# Tuning a nanobody against a Mur ligase domain

The target is a Mur ligase N-terminal catalytic domain-containing protein from Nitrospira sp.: MARDPLTVTQLLAALHGQVEVQEQRGDVNRPVHGIADDSRAVTGGSLFVAVKGERVDGHDFIEQAIKAGAGAVIAQAAVASGSVPFVRVADSRKALGLLGSRFYGDPSARLKKSSA

The starting nanobody, numbered sequentially along its chain like the target: QVQLAESGGGLVQPGGSLRLSCSASGGFSSIFNMGWYRQAPGKQRELVASIIKSRRPVTNYADSVKGRFTISRDNVEKRVYLEMNNLKPEDTAVYYCNAVGLFDDYWGQGTQVTVSS

This is the structural model for those sequences.
Amino acid sequence: MARDPLTVTQLLAALHGQVEVQEQRGDVNRPVHGIADDSRAVTGGSLFVAVKGERVDGHDFIEQAIKAGAGAVIAQAAVASGSVPFVRVADSRKALGLLGSRFYGDPSARLKKSSA
Amino acid sequence: QVQLAESGGGLVQPGGSLRLSCSASGGFSSIFNMGWYRQAPGKQRELVASIIKSRRPVTNYADSVKGRFTISRDNVEKRVYLEMNNLKPEDTAVYYCNAVGLFDDYWGQGTQVTVSS
């Protein structure tokens, strides 16, 4: 039996002192089952992080990510988010790195996961 | 170990006001988000309001309480407050204080708010 998944709020703590949270809406105390910056990689309960690249702006795909099952959205621009929780941050690319590192990169957190 | 203690609940008439307080004890230096949830009998616990520790405090309110409730935070005293105005019967619930840090998620025991004529 696995331990409880991290919530959006717990992940946001990784941004403290690094990336400013500017806005939040909805109940961000919900579990995150994955982090995605590509709407085509979103699964149920994913945290979608909208990041602007050179050719593609992830903000254009927020509605698609929600339809694909994103449980929450992090973005750099003020956008509509429908009924899912939403967090606006000063730098979504830097946030993606910090959140991904917290969610995937802690060996102690992985060792706490049940392999059974 | 962090413990949260709520106070300020009670019985009020519709249109009345209450101020809830939540104090924290223990190692609270890493607490990032504090807030209030409520649960009415037979219903799921729902967010009321939360506030993030940041250079500019960032608040989050349930639609049902916007304009009536105000959350504030005293980081020196490690307290969070919920000013509840223009209370309605549907606000009747047990109100729980919540604190969240990098690894920890803490809940108070709850304080009853009853709005009845």

All structures and effects described here come from computational prediction of the binding interface, not from measurement.

1. What does V58L/G101F do to the starting design? It is predicted to impair binding severely. Originally, the binder's Val58 in CDR2 rests against target Val21, Gln22 and Glu23, where a loop becomes a strand, while its Gly101 in CDR3 grazes the target's helical Ala13. The variant cannot be placed reliably on the target. Both mutations add bulk, so either could be crowding the interface.

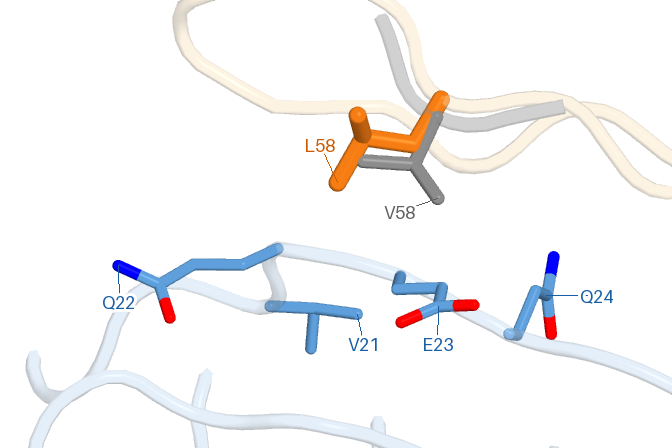
V58L laid onto the earlier design's pose near target Val21 to Gln24, with the old side chain gray, the new one orange and target residues blue. Dashes in these pictures mark polar contacts in a single prediction; the text goes by what most predictions agree on, which may be fewer bonds.

2. How does V58N/G101L fare at the same positions? This pair is also predicted to be highly damaging, and gives no dependable binding pose. Asparagine replaces valine's nonpolar, branched surface with a polar amide, and leucine puts a sizeable side chain where glycine has none. Either could be responsible, and the starting design stays.

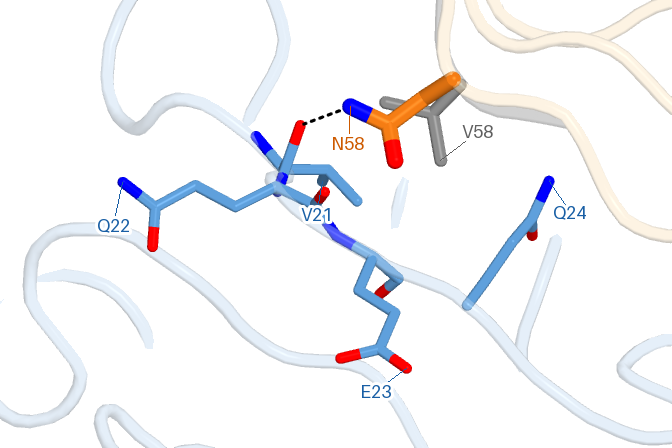
V58N beside target Val21, Gln22, Glu23 and Gln24.

3. What about F32W in CDR1 with L102D in CDR3? The prediction is that they are tolerated, with no real gain, so neither is kept. The binder's Trp32 covers target Leu12, Ala13 and His16 just as phenylalanine does, suggesting room for a larger ring. Its Asp102 trades leucine's contacts with target Ala13 and Ala14 for a hydrogen bond to His16, and retains a backbone hydrogen bond to the target's own Arg102. Elsewhere, binder Asp105 bonds to target Gln10, while binder Ile52 loses target Gln24.

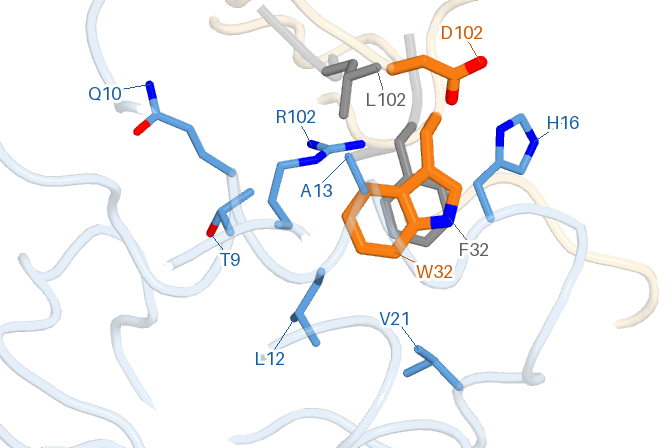
F32W/L102D with target Gln10, Leu12, Ala13, His16 and Arg102 among the residues drawn.

4. What happens with F32R/D105S? Predicted binding is sharply diminished, and no trustworthy pose emerges. The binder's Asp105 only skims target Gln10 and Asn29 to begin with, whereas its Phe32 covers the largely nonpolar patch at Leu12 and Ala13. A flexible, charged arginine seems a poor substitute for that ring, though the paired change leaves the cause open.

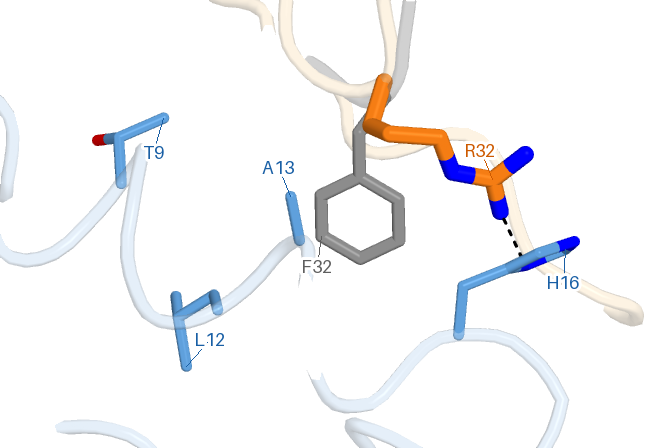
F32R near target Thr9, Leu12, Ala13 and His16.

5. How does the nanobody respond to F32I/V100Y? These mutations are predicted to be very damaging, leaving its position on the target uncertain. Isoleucine keeps binder position 32 hydrophobic but lacks a broad, flat face. In CDR3, tyrosine is much larger than the Val100 that sits against the target helix at Thr9 and Gln10. Shape could be the problem at either site.

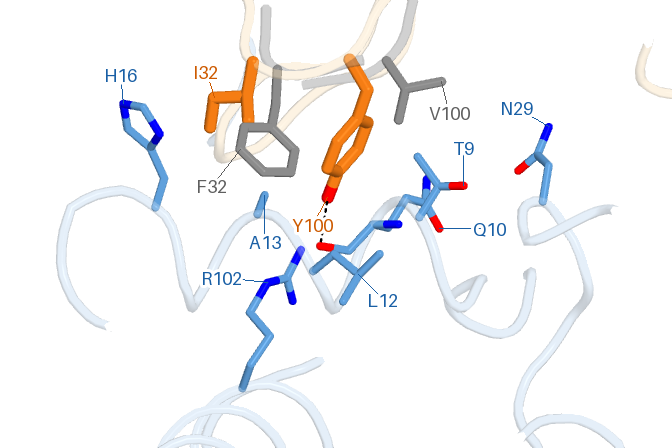
V100Y/F32I near target residues including Thr9, Gln10, Leu12, Ala13 and His16.

6. What comes of L102H/D104L, both in CDR3? The variant is predicted to impair binding heavily and has no reliable pose. The binder's Leu102, which touches target Ala13 and Ala14, becomes a rigid polar ring, and its Asp104, which has no consistent target contact, becomes hydrophobic. Since position 102 accepts aspartate in variant 3, the loss of leucine alone is an unlikely explanation.

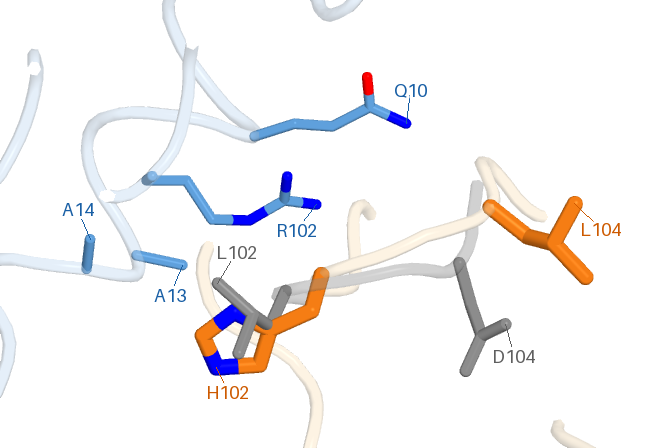
L102H/D104L laid onto the earlier design's pose near target Gln10, Ala13, Ala14 and Arg102.

7. Does N33M/I52L, in CDR1 and CDR2, make a difference? Little change in binding is predicted, and the starting design stays. The binder's Met33 meets target Thr9 as asparagine does, and its Leu52 keeps isoleucine's contact with target Val21 but not Gln24. Also gone are binder Ser50's hydrogen bond to Gln24, Val58's contact with Val21 and Val100's with Gln10, so these appear individually dispensable.

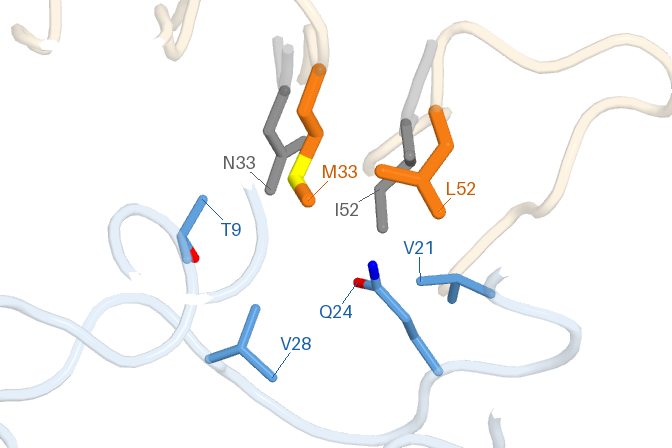
I52L/N33M beside target Thr9, Val21, Gln24 and Val28.

8. And N33L/D105S? This pair is predicted to be tolerated without improving matters, so it is set aside. The binder's Leu33 still lies against target Thr9, its Ser105 just brushes target Gln10, and its Val58 backbone gains a hydrogen bond to target Gln24. Position 33 seems undemanding. Because D105S is accommodated here, F32R becomes the likelier culprit in variant 4.

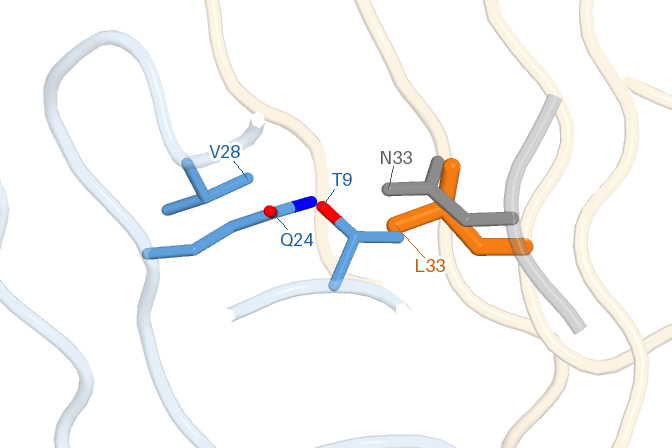
N33L near target Thr9, Gln24 and Val28.

9. Where does F32L/V58H lead? A steep drop in binding is predicted, with no credible placement of the nanobody. The mutations remove the binder's aromatic ring from target Leu12, Ala13 and His16, and put a larger, polar ring in place of the valine beside target Val21 to Glu23. Both resemble changes in earlier unfavorable variants, but their effects cannot be separated.

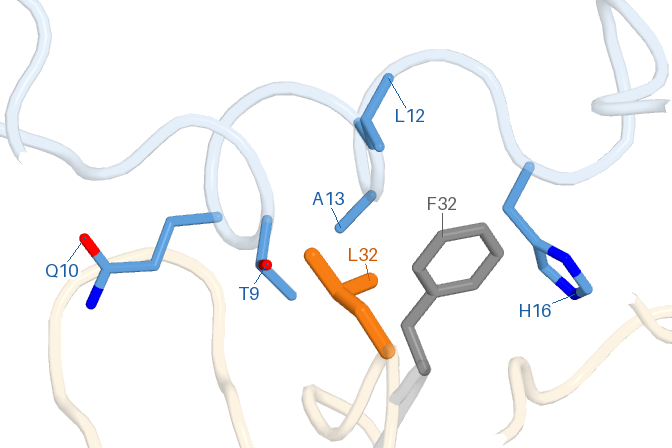
F32L laid onto the earlier design's pose near target Thr9, Gln10, Leu12, Ala13 and His16.

10. What is the effect of L102A/D105N in CDR3? It is predicted to improve binding, and this variant becomes the best design so far. The binder's Ala102 gives up leucine's contacts and only grazes target Gln10 and Ala13. Its Asn105 now hydrogen bonds to Asn29 in a target loop, as does its Asn98, while its Tyr37 shifts its packing from Asn29 to Asp27. An amide can both donate and accept hydrogen bonds, which may suit this loop better than aspartate does, though the smaller residue at 102 could also contribute.

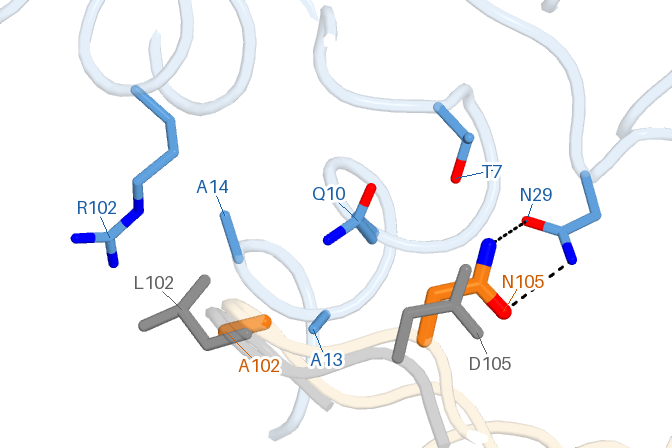
L102A/D105N with target Gln10, Ala13, Ala14, Asn29 and Arg102 among the residues drawn.

11. What does adding S54Q/A102D do? The pair is predicted to be advantageous, and both mutations are carried forward. In CDR2, the binder's Ser54 has no lasting target contact, but the longer Gln54 reaches target Val21, lying against it and hydrogen bonding to its backbone. The binder's Asp102 forms a salt bridge with the positively charged target Arg102. Binder Phe103 also gains contact with target Leu6 and a backbone hydrogen bond to Gln10. Greater reach and complementary charge are both plausible sources of the gain.

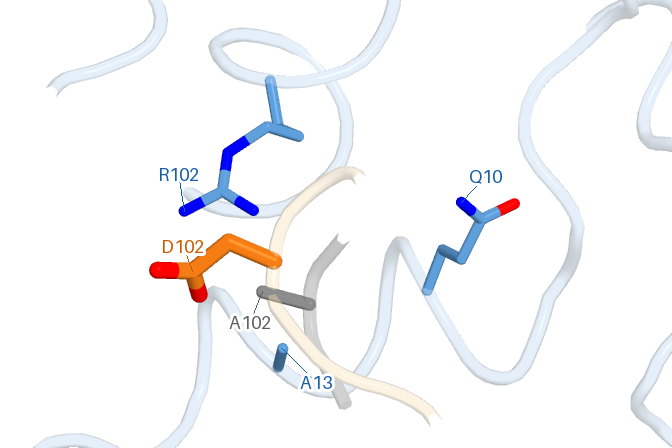
A102D beside target Gln10, Ala13 and Arg102.

12. How does N33S/I52F play out on that background? It is predicted to boost binding, giving a new best design so far. The binder's Phe52 spans target Leu12 and Val21, where isoleucine touches Val21 and Gln24, so the ring probably covers this hydrophobic patch more fully. The small Ser33 draws back from target Thr9, while binder Phe32 moves from Leu12 toward Thr9 and Gln10, and the Gly101 backbone bonds to Gln10. The gain comes despite losing binder Asp102's salt bridge and Asn98's bond to target Asn29.

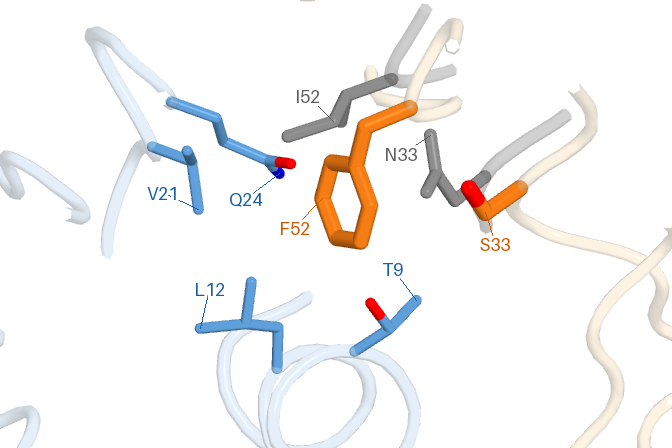
I52F/N33S beside target Thr9, Leu12, Val21 and Gln24.

13. What about F52W/R56H, both in CDR2? Predicted binding stays about level, so the best design so far stands. The binder's Trp52 covers target Leu12 and Val21 like phenylalanine, while His56 gives up arginine's salt bridge to target Glu20. Binder Phe32 loses Thr9 and Gln10, Asn98 regains its bond to Asn29, and the backbone bond to Gln10 passes from Gly101 to Phe103. Either aromatic ring seems to fit the hydrophobic patch.

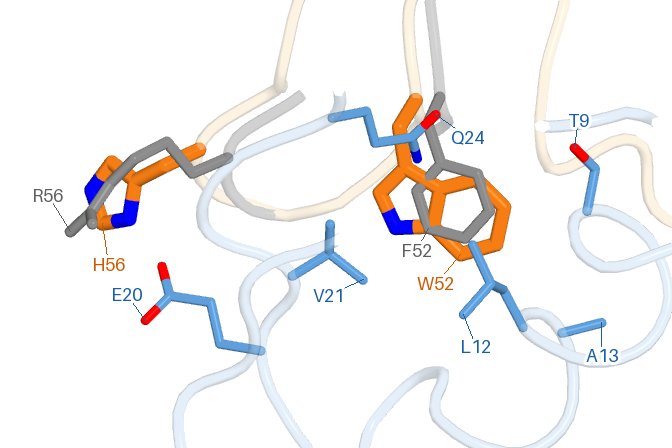
F52W/R56H with target Leu12, Glu20, Val21 and Gln24 among the residues drawn.

14. How is S50R/D104N received? It is predicted to diminish binding greatly. The binder's Ser50 in CDR2 lightly touches target Gln24, and the much longer Arg50 merely grazes Thr9 and Asn29. Position 104 skims target Gln10 before and after. Binder Phe52 slips from Val21 to Gln24, Phe32 returns from Thr9 and Gln10 to Leu12, and Asn60 bonds to Gln24. Arginine may be displacing its neighbors, although losing Asp104 could matter too, as it also does not survive in the unfavorable variant 6.

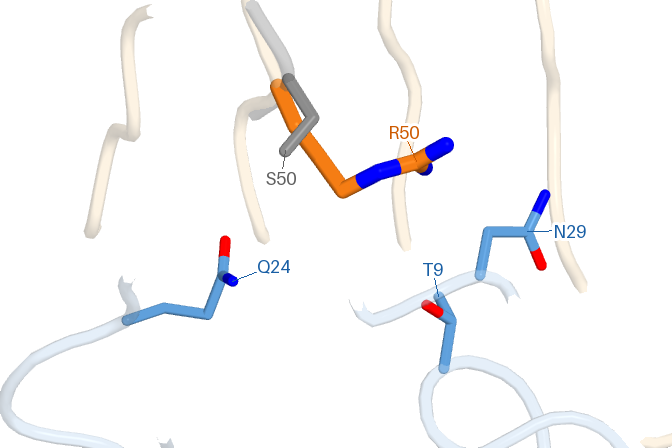
S50R near target Thr9, Gln24 and Asn29.

15. What follows from F52Q/F103P? These mutations are predicted to impair binding and are not kept. The binder's Gln52 hydrogen bonds to target Gln24 but abandons Leu12 and Val21. Its Pro103 makes a backbone bond to target Gln10 but loses phenylalanine's contact with Leu6. Binder Asp102 exchanges its backbone bond to target Arg102 for a salt bridge. The new polar contacts apparently do not repay the lost hydrophobic cover, and proline may also constrain the loop.

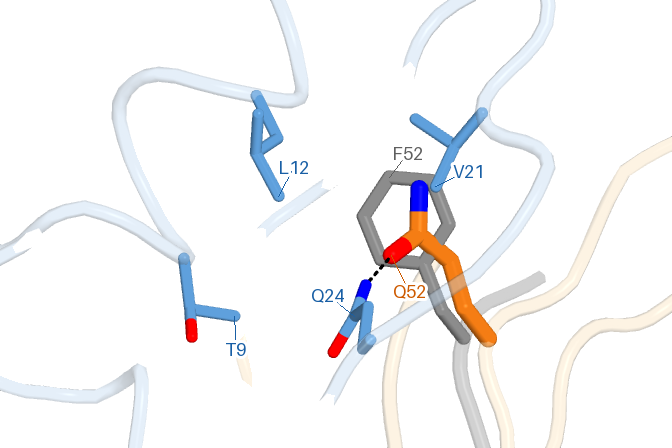
F52Q beside target Thr9, Leu12, Val21 and Gln24.

16. Does K53R/G101S shift the balance? The prediction is essentially neutral, and the best design so far is unchanged. Lysine and arginine at binder position 53 both just brush target His16. The binder's Ser101 loses glycine's backbone bond to target Gln10, but Phe103 supplies one instead while leaving target Leu6. Set beside variants 1 and 2, this suggests that position 101 can take a small side chain, if perhaps not a bulky one.

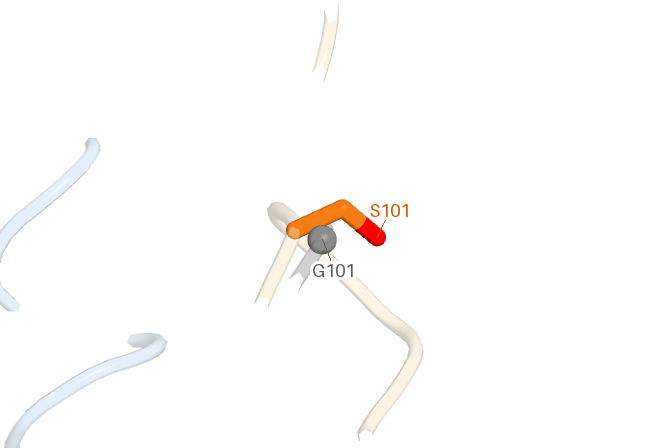
G101S, with no target residue close enough to be drawn.

17. What does R56L/T59Q change? It is predicted to be tolerated but brings no advantage, so it is not adopted. The binder's Leu56 cannot form arginine's salt bridge with target Glu20, position 59 stays at the fringe of target Gln24, and binder Phe32 loses target Thr9. As in variant 13, the bridge seems expendable, perhaps because water competes well for charges at a protein's surface.

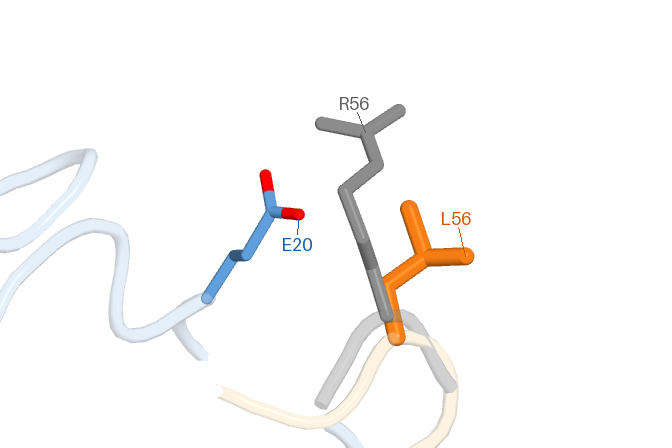
R56L near target Glu20.

18. How does V100Y/F103M in CDR3 turn out? A large loss of binding is predicted. The binder's Tyr100 keeps valine's contacts with target Thr9 and Gln10, adds Thr7 and Asn29, and hydrogen bonds to Asn29, as binder Tyr37 now does too. However, Met103 loses target Leu6, Phe32 loses Thr9 and Gln10, and the backbone bond to Gln10 moves from Gly101 to Met103. Similar losses are tolerated in variants 13 and 16, so the contacts do not explain the drop well. V100Y also appears in variant 5, which casts suspicion on its bulk.

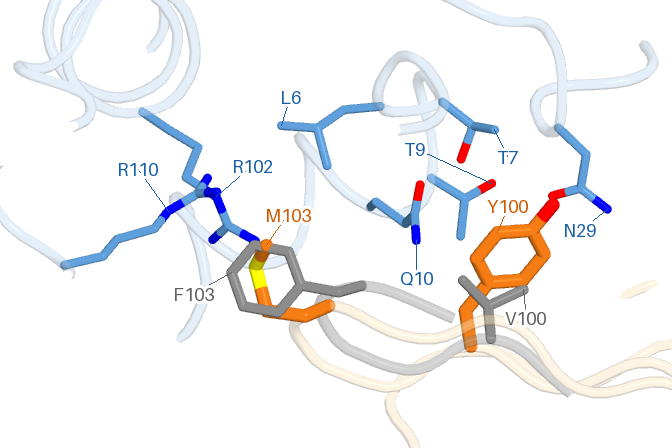
V100Y/F103M with target Leu6, Thr7, Thr9, Gln10 and Asn29 among the residues drawn.

The best design overall is variant 12, which carries N33S/I52F/S54Q/L102D/D105N. It has a confidently modelled interface and is predicted to bind far better than the starting nanobody.

Its sequence is: QVQLAESGGGLVQPGGSLRLSCSASGGFSSIFSMGWYRQAPGKQRELVASIFKQRRPVTNYADSVKGRFTISRDNVEKRVYLEMNNLKPEDTAVYYCNAVGDFDNYWGQGTQVTVSS

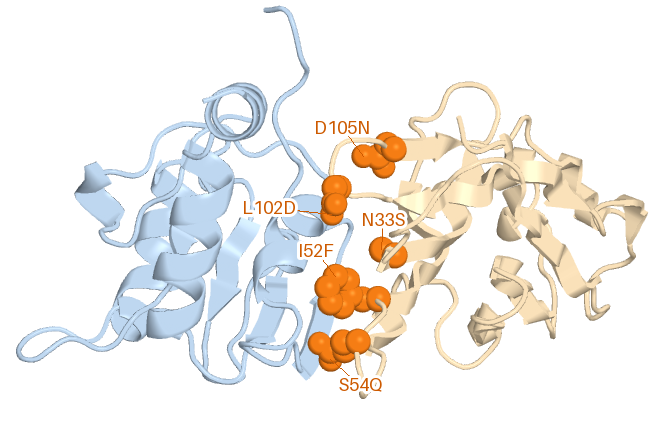
The whole final complex, with the target pale blue, the binder pale orange and the side chains that differ from the start as orange spheres.

So what does this target want from a binder? Mutations come in pairs here, so individual preferences are inferences. The predictions favor aromatic rings at binder position 32, against the target helix at Thr9, Gln10 and Ala13, and at position 52, across target Leu12 and Val21. Phenylalanine serves at both, and tryptophan is tolerated. They also favor compact valines at 58, along the target strand, and at 100, against the helix, with glycine or serine at 101.

Around this core, the favored polar residues are binder Gln54 reaching the backbone of target Val21, Asp102 near target Arg102, and Asn105 bonding to target Asn29. The binder's Phe103 covers target Leu6, and its framework Tyr37, Leu47 and Asn60, never mutated here, meet the target from Gln24 to Asp27. Binder positions 33, 53, 56 and 59 look permissive, and neither salt bridge appears essential.

The predictions argue against a non-aromatic residue at binder position 32, a polar one at 52, replacing Val58 or Asp104, and adding bulk at 50, 100 or 101. They favor well-fitted cover of the target's hydrophobic patches, and extra contacts alone do not guarantee better predicted binding.